# Antibody substitutions at a charged and hydrophobic face of an ArsR family regulator

This site asks a binder to meet two kinds of chemistry at once. Positively charged arginine and lysine side chains, which are costly to bury without partners, lie beside hydrophobic patches of helix and strand. The target was a DNA-binding ArsR family transcriptional regulator from Actinomycetes, and the binder was an antibody Fv. All structures were computed, and every effect reported here rests on a model's assessment of the interface rather than on measurement.

Target sequence: MSVDAVLGALADPTRRELLDVLAELGQASATTLGARLPVTRQAVMKHLLVLEQAGLVSSWRAGRQVLYQVESGPLEGASRYLSGLASSWDRRLAMLKRVAEQ

Starting antibody: VH: EVQLVESGGGLVQPGRSLTLSCGASGFTFSDYSMHWVRQAPGKGLEWVSGIIAIIDYIGYADSVKGRFIISRDNAKNSLYLHMRSLTAEDTALYYCAKVLSDDDDYDTIFDYWGQGTLVTVSS VL: QSVLTQPPSVSAAPGQKVAISCSGSTSYLRRNGASWYQQFPGTAPKLLLYDNNKRPSGIPDRFSGSKSGTSATLGITGLQTGDEAVYFCSTVDLKTLSALFGGGTKLTVL

The predicted pose of the binder on its target:
Amino acid sequence: MSVDAVLGALADPTRRELLDVLAELGQASATTLGARLPVTRQAVMKHLLVLEQAGLVSSWRAGRQVLYQVESGPLEGASRYLSGLASSWDRRLAMLKRVAEQ
Amino acid sequence: EVQLVESGGGLVQPGRSLTLSCGASGFTFSDYSMHWVRQAPGKGLEWVSGIIAIIDYIGYADSVKGRFIISRDNAKNSLYLHMRSLTAEDTALYYCAKVLSDDDDYDTIFDYWGQGTLVTVSS
Amino acid sequence: QSVLTQPPSVSAAPGQKVAISCSGSTSYLRRNGASWYQQFPGTAPKLLLYDNNKRPSGIPDRFSGSKSGTSATLGITGLQTGDEAVYFCSTVDLKTLSALFGGGTKLTVL
């Protein structure tokens, strides 16, 4: 999954809260998640689709409903990307400081 | 009685556009997800596009993405497929299909199909 | 190529039984239910089974289904010449909210 899709999906505080609740429960339906969040079931379903398409959740049918669970892999990938970026900036700033102090 | 009637098919040249229509009756049209499925002559079924009613989401097969536009008019009980940049690979019988349930989490179980409208793309 | 694999054809005599297989990857049939459609020549597909083994109203109980792992099976008993048709398996792709279809199996009743 692209880092852009993961970061875009995580930019919404409701989606981050949804992920936290889902991780706590292990697996849950949109109905169960809607009972834990201050949004409609329809809104939960829209958020879950964004998260699924970013790879942050996986889903399957259990009879007449869909169950979801979190997927940490893409999150770990995005974390490595951000850590690498921060390290790159630190190296560049350290170089600039060294030049300025002569 | 649920009834789906497709129209608008025909013979067109490659690169041209065509609009398909599907008239629906016998159910509350706005409550149900609606889909287009096509079948090339002598071949199997291929999902083309769908509107998922509960979240108002539109999906497309990769083979048609950017060229086809699905839409619906709930006041007219009609589903549409606007097709641009047609190629020979788009030659098929195009079916309008209704999902089984209005209240399930996402399904692509099609309990009613129209008889199809034929699109032939040829020089 | 279909994501769902079916044999191209099967045949049996009237009164006998057949099984039509449908196999897919772990991501599809293991996780999601199977549907089956019957298509006579020159007609639209008709829903035979959904959620692996549920029959819509009007479908006789000689049509049955099961799913095990990544494989789904349509069973037909008491074969009639009127059962001669193409049978498609199908499932949902929850990432794209689309339908996936097998390549179809032509049943010949001899």

Residues are numbered sequentially along each chain, not by an antibody numbering scheme. Each round was compared with the parent sequence, meaning the best design up to that point.

## 1. Heavy-chain Y106I and light-chain R31K

Heavy-chain Y106, in CDR-H3, rested on target M45 and hydrogen-bonded through its backbone to target R61. Light-chain R31, in CDR-L1, lay against target W60 and paired backbone to backbone with R61. The variant was a far poorer predicted binder and was dropped. It could not be placed reliably on the target. Isoleucine may have been a poor stand-in for the broad aromatic ring, but the two substitutions were not separated.

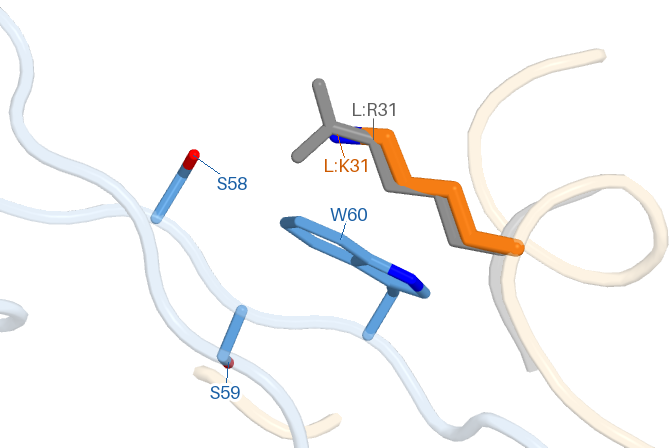
Light-chain R31K near target S58, S59 and W60, with the old side chain in gray, the new one in orange and target residues in blue. The close-ups each come from a single predicted structure, whose polar contacts are dashed; some don't hold up in repeat predictions, and the text doesn't count them.

## 2. Heavy-chain S101R

Heavy-chain S101, in CDR-H3, only grazed target R64. Predicted binding was about unchanged with arginine, so the parent sequence stayed. The new positive charge sat near target R61 and R64, while heavy-chain D103 gained a salt bridge to R64. Repulsion and attraction may have canceled.

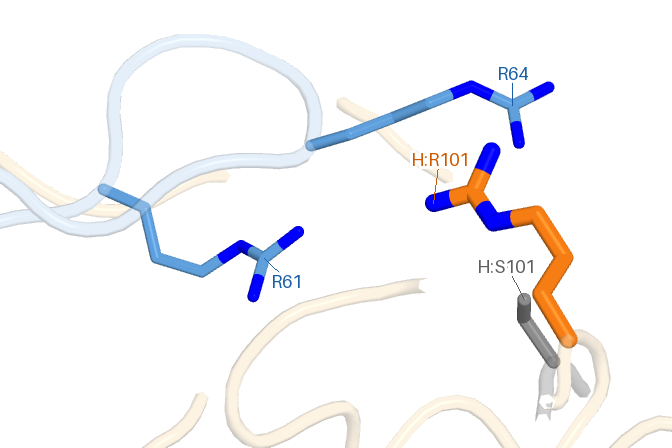
Heavy-chain S101R beside target R61 and R64.

## 3. Heavy-chain D104L

Heavy-chain D104 had no consistent contact with the target. The leucine variant was expected to be a much weaker binder and was discarded. No dependable pose emerged, and the old contacts do not explain why. The aspartate may have shaped the loop or helped offset the site's positive charge.

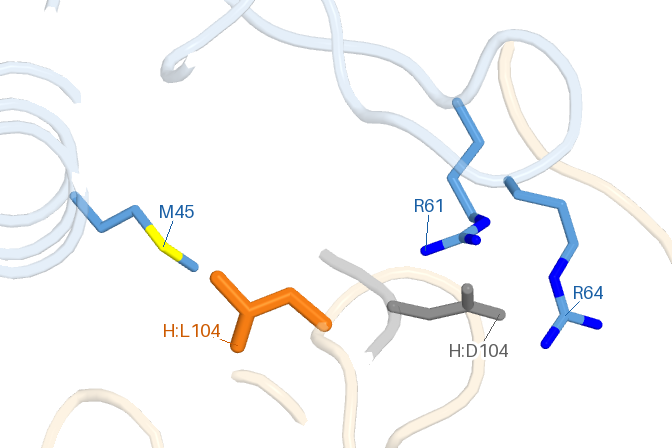
Heavy-chain D104L, overlaid on the parent's pose, with target M45, R61 and R64.

## 4. Heavy-chain S101R and Y106I, light-chain R31K

Heavy-chain S101 brushed target R64, heavy-chain Y106 met target M45 and R61, and light-chain R31 met target W60 and R61. Replacing all three gave a far poorer predicted binder, which was set aside. Its placement was uncertain, as in round 1, so S101R did not rescue the other two substitutions.

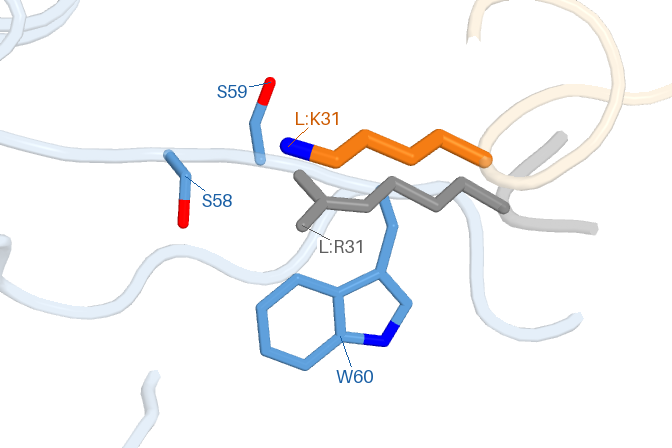
Light-chain R31K with target S58, S59 and W60.

## 5. Heavy-chain D103G

Heavy-chain D103 made only marginal contact with target R41 and R64. With glycine there, the antibody was expected to be a much weaker binder, and the parent sequence was retained. The model found no convincing pose. Such faint contacts hardly explain the loss, but glycine may have left CDR-H3 too flexible.

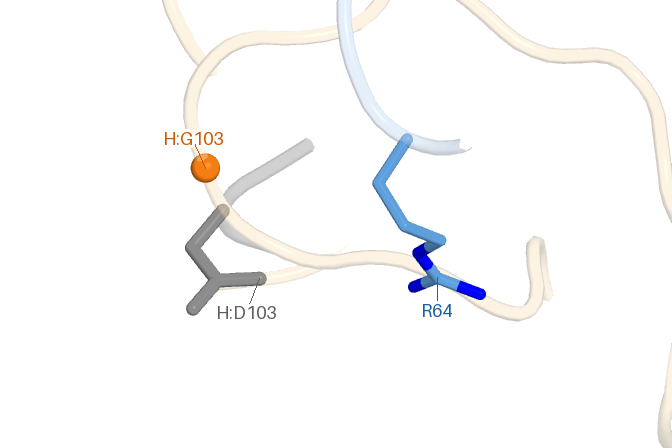
Heavy-chain D103G near target R64.

## 6. Light-chain R31K and G33H

Light-chain R31 lay on target W60 and paired with the backbone of target R61, whereas light-chain G33 had no regular contact. This pair made a better predicted binder and became the parent sequence.

Light-chain K31 kept the backbone pairing. Light-chain H33 packed against R61 and hydrogen-bonded to the backbone of target G63, and light-chain N32 shifted its hydrogen bond from the backbone of R61 to the side chain. The histidine plausibly supplied surface that glycine lacked, although it was not tested alone. Tolerance of R31K here also cast suspicion on heavy-chain Y106I in rounds 1 and 4.

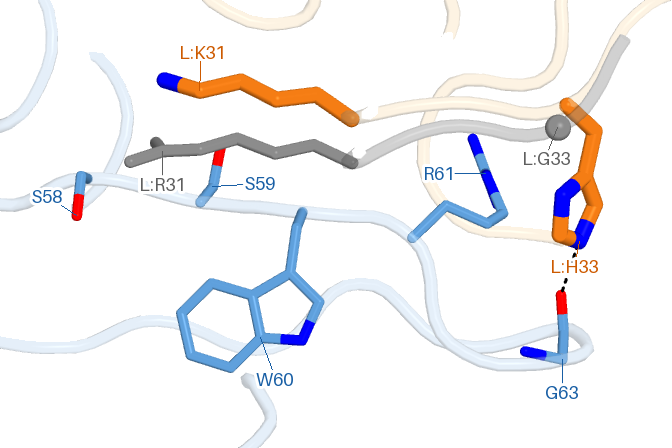
Light-chain R31K and G33H with target S58, S59, W60, R61 and G63.

## 7. Heavy-chain D105N

Heavy-chain D105 formed a salt bridge with target R41, touched target V66 and hydrogen-bonded through its backbone to target R61. The asparagine variant was expected to be a stronger binder and was carried forward. Of those contacts only the backbone bond survived, and light-chain K54 came near the like charge of target R64. These changes do not explain the gain, though neighboring heavy-chain D104 paired with R41 in this variant and may have compensated.

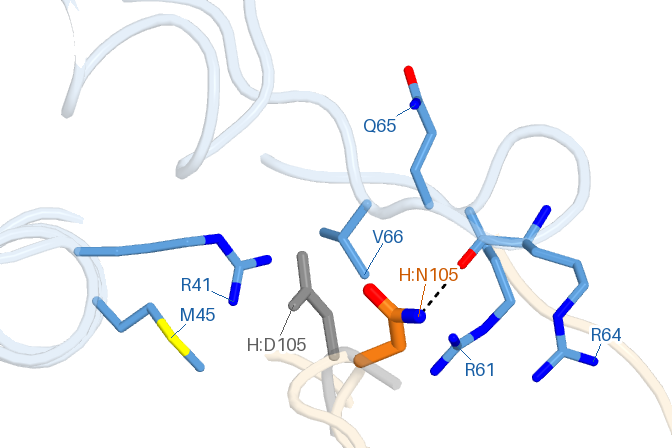
Heavy-chain D105N among target R41, M45, R61, R64, Q65 and V66.

## 8. Light-chain K95N

Light-chain K95, in CDR-L3, lay along target E52 and Q53, with a backbone hydrogen bond to Q53. Asparagine gave a poorer predicted binder and was not kept. It preserved the Q53 contacts and bonded to the backbone of E52, but no longer packed against that residue. Lysine's length and positive charge probably suited the acidic neighbor better.

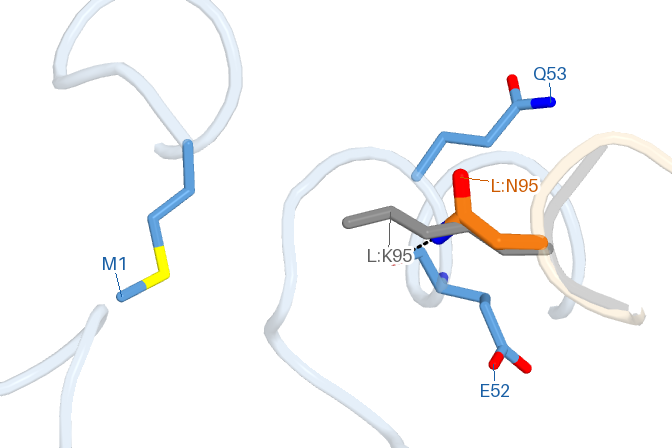
Light-chain K95N near target M1, E52 and Q53.

## 9. Heavy-chain S101R, N105D and I109Y

In this parent sequence, heavy-chain S101 and I109 had no lasting target contact, and heavy-chain N105 made just its backbone bond to target R61. The triple substitution was a better predicted binder and took over as the parent sequence.

The restored heavy-chain D105 regained the salt bridge to target R41, which heavy-chain D104 gave up, and both packed on target V66 and bonded to its backbone. Heavy-chain R101 sat near the like charge of target R64, and heavy-chain Y109 stayed out of contact. Because position 105 had simply reverted, the advance over round 6 came from S101R, I109Y or both, perhaps through loop shape.

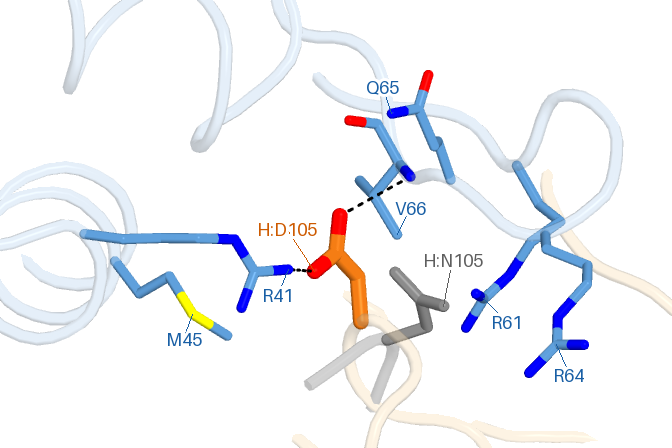
Heavy-chain N105D with target R41, M45, R61, R64, Q65 and V66.

## 10. Heavy-chain Y57E, D104Q and D105Q

Heavy-chain Y57, in CDR-H2, covered target L49. Heavy-chain D104 now formed a salt bridge with target R64, and heavy-chain D105 engaged target R41, R61 and V66. The result was a far poorer predicted binder and was rejected. No pose was trustworthy. Removing both salt bridges and putting a charge beside a leucine could each have contributed.

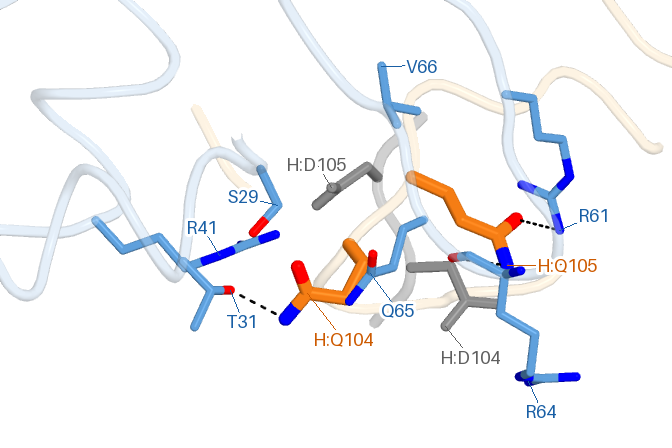
Heavy-chain D104Q and D105Q near target R41, R61, R64, Q65 and V66.

## 11. Heavy-chain I55Y

Heavy-chain I55, in CDR-H2, nestled against target M45 and K46. The tyrosine variant was expected to be a much weaker binder, leaving the parent sequence in place. It had no well-defined pose. The ring may have been too large for this spot on the helix.

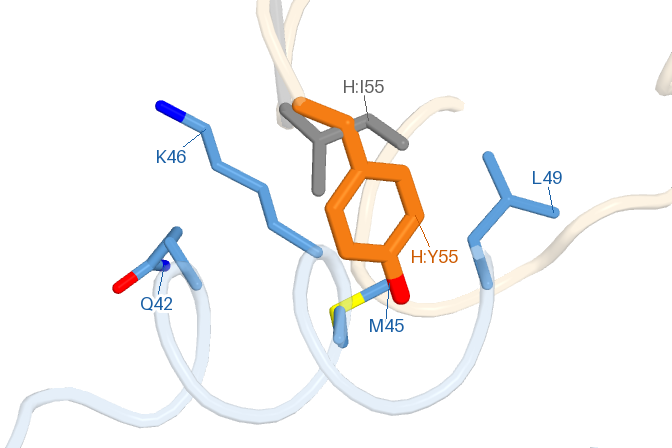
Heavy-chain I55Y, overlaid on the parent's pose, with target Q42, M45, K46 and L49.

## 12. Heavy-chain Y106F, light-chain L94M and L97Y

Heavy-chain Y106 contacted target M45 and R61. In CDR-L3, light-chain L94 spanned target S59, W60 and V66, and light-chain L97 touched target L49. Although all three replacements kept hydrophobic character, they produced a far poorer predicted binder that went no further.

Light-chain M94 reached only V66, while light-chain Y97 still met L49. Heavy-chain F106 packed on M45 and V66 but lost the backbone bond to R61, and heavy-chain D105 lost its hydrogen bonds to R61 and V66. A looser fit along the target strand was a likely cause, with no single substitution identifiable.

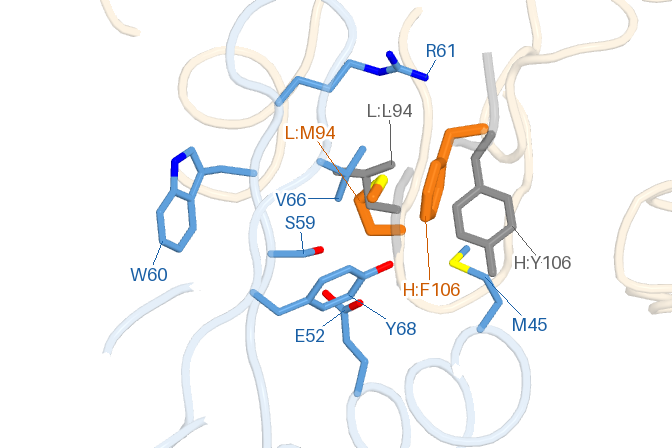
Light-chain L94M and heavy-chain Y106F with target M45, S59, W60, R61 and V66.

## 13. Heavy-chain R101G, light-chain K31R and H33Y

Heavy-chain R101 lay near target R64, light-chain K31 met target W60 and R61, and light-chain H33 rested on target R61 and G63. This combination was expected to be a weaker binder and was not adopted. Light-chain R31 and Y33 kept those contacts and added hydrogen bonds to the target backbone, while heavy-chain G101 touched nothing consistently. The contacts do not account for the decline, though glycine may have loosened CDR-H3.

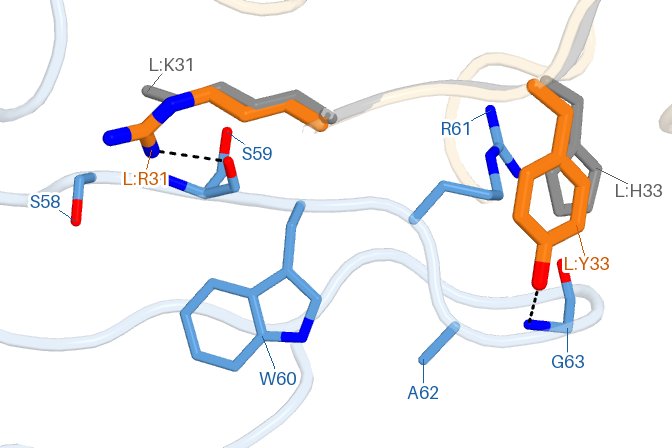
Light-chain K31R and H33Y along target S58, S59, W60, R61, A62 and G63.

## 14. Heavy-chain I55Q and light-chain H33T

Heavy-chain I55 sat against target M45 and K46, and light-chain H33 against target R61 and G63. A far poorer predicted binder resulted, and the parent sequence stood. The model could not settle on a pose. A polar side chain against the methionine, the missing histidine ring, or both could have been responsible.

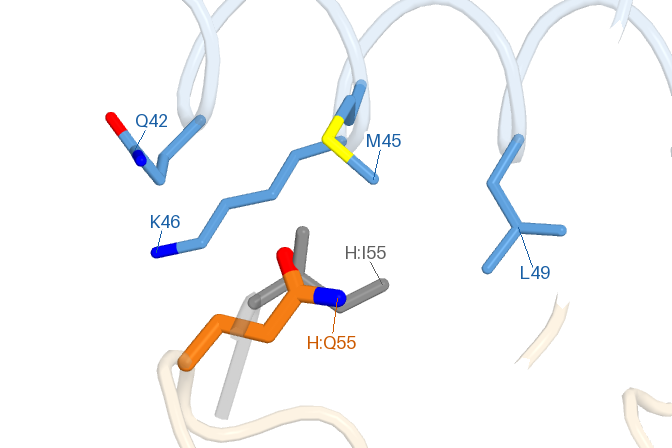
Heavy-chain I55Q, overlaid on the parent's pose, with target Q42, M45, K46 and L49.

## 15. Light-chain K95R and L97A

Light-chain K95 contacted target E52 and Q53, and light-chain L97 packed against target L49. The double variant was expected to be a much weaker binder and was abandoned. Light-chain R95 touched target M1 and E52 but left Q53, and light-chain A97 fell short of L49. Heavy-chain contacts with target M45 and V66 also thinned, suggesting that one or both substitutions unsettled the wider interface.

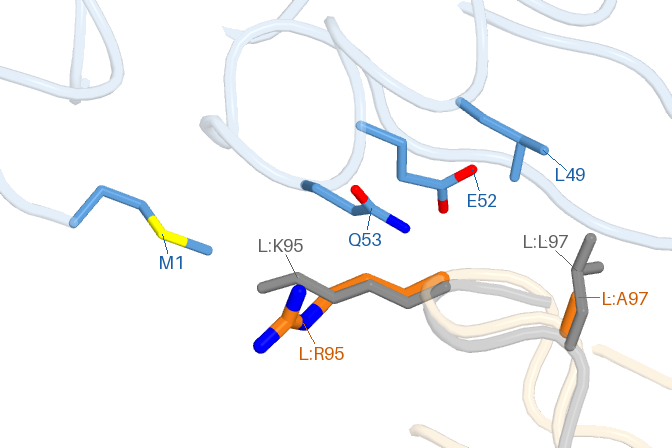
Light-chain K95R and L97A with target M1, L49, E52 and Q53.

## 16. Heavy-chain I55L

Heavy-chain I55 packed against both target M45 and K46. Its isomer leucine made a poorer predicted binder, so isoleucine stayed. Leucine kept M45 and gained a backbone bond to target Q42, but lost K46. Farther off, heavy-chain D105 lost its hydrogen bonds to target R61 and V66. Together with the tyrosine result, this suggested that shape mattered here as well as hydrophobicity.

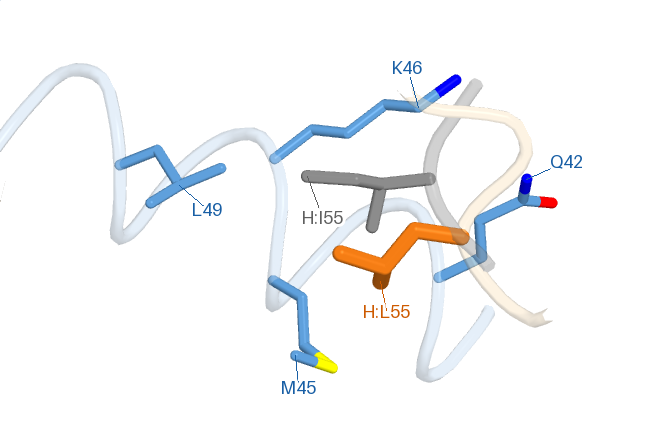
Heavy-chain I55L beside target Q42, M45, K46 and L49.

## 17. Heavy-chain D103Y

Heavy-chain D103 had no persistent target contact in this parent sequence. Tyrosine gave a comparable predicted binder and was not taken forward. It packed against target R64 and hydrogen-bonded to it, perhaps offsetting the lost charge. Set beside round 5, which used a different parent sequence, this hinted that having a side chain mattered more here than having an acid.

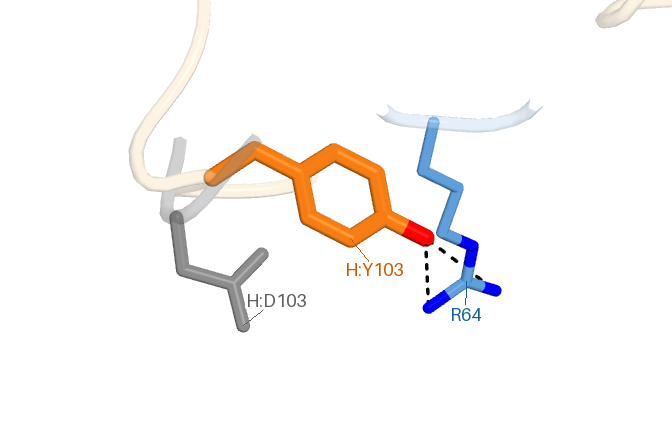
Heavy-chain D103Y next to target R64.

## The resulting design

The best design came from round 9 and differed from the start by heavy-chain S101R and I109Y and light-chain R31K and G33H. It was a far better predicted binder than the starting antibody, although confidence in its modeled interface was only moderate.

Final antibody: VH: EVQLVESGGGLVQPGRSLTLSCGASGFTFSDYSMHWVRQAPGKGLEWVSGIIAIIDYIGYADSVKGRFIISRDNAKNSLYLHMRSLTAEDTALYYCAKVLRDDDDYDTYFDYWGQGTLVTVSS VL: QSVLTQPPSVSAAPGQKVAISCSGSTSYLRKNHASWYQQFPGTAPKLLLYDNNKRPSGIPDRFSGSKSGTSATLGITGLQTGDEAVYFCSTVDLKTLSALFGGGTKLTVL

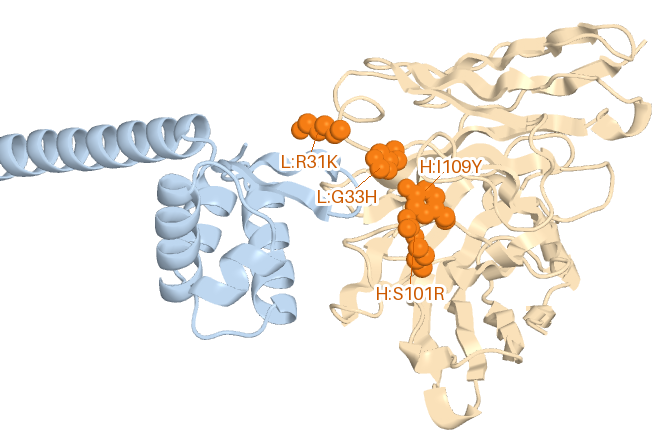
The whole final complex, with the target in pale blue, the antibody in pale orange and side chains that differ from the start as orange spheres.

## What the target wants from a binder

The predictions favored closely fitted hydrophobic side chains on the target helix: heavy-chain I54, I55 and Y106 around target M45, and heavy-chain Y57 and light-chain L97 on target L49. Nearby, they preferred the long, positive light-chain K95 beside target E52 and Q53.

Along the target strand, the favored design placed light-chain L94 over target S59, W60 and V66. It surrounded target R61 with backbone hydrogen bonds from light-chain K31 and heavy-chain D105 and Y106, a polar contact from light-chain N32 and the ring of light-chain H33. Heavy-chain D104, D105 and D107 paired with target R64, R41 and R61, respectively, although position 105 also accepted asparagine.

The predictions argued against leucine at heavy-chain 104, glycine at heavy-chain 103, asparagine at light-chain 95, and leucine or tyrosine at heavy-chain 55. Replacing heavy-chain Y106 or light-chain L97 also fared badly, but only ever in combination with other substitutions. Extra hydrogen bonds did not guarantee better predicted binding, and CDR-H3 positions with little direct contact could still matter greatly.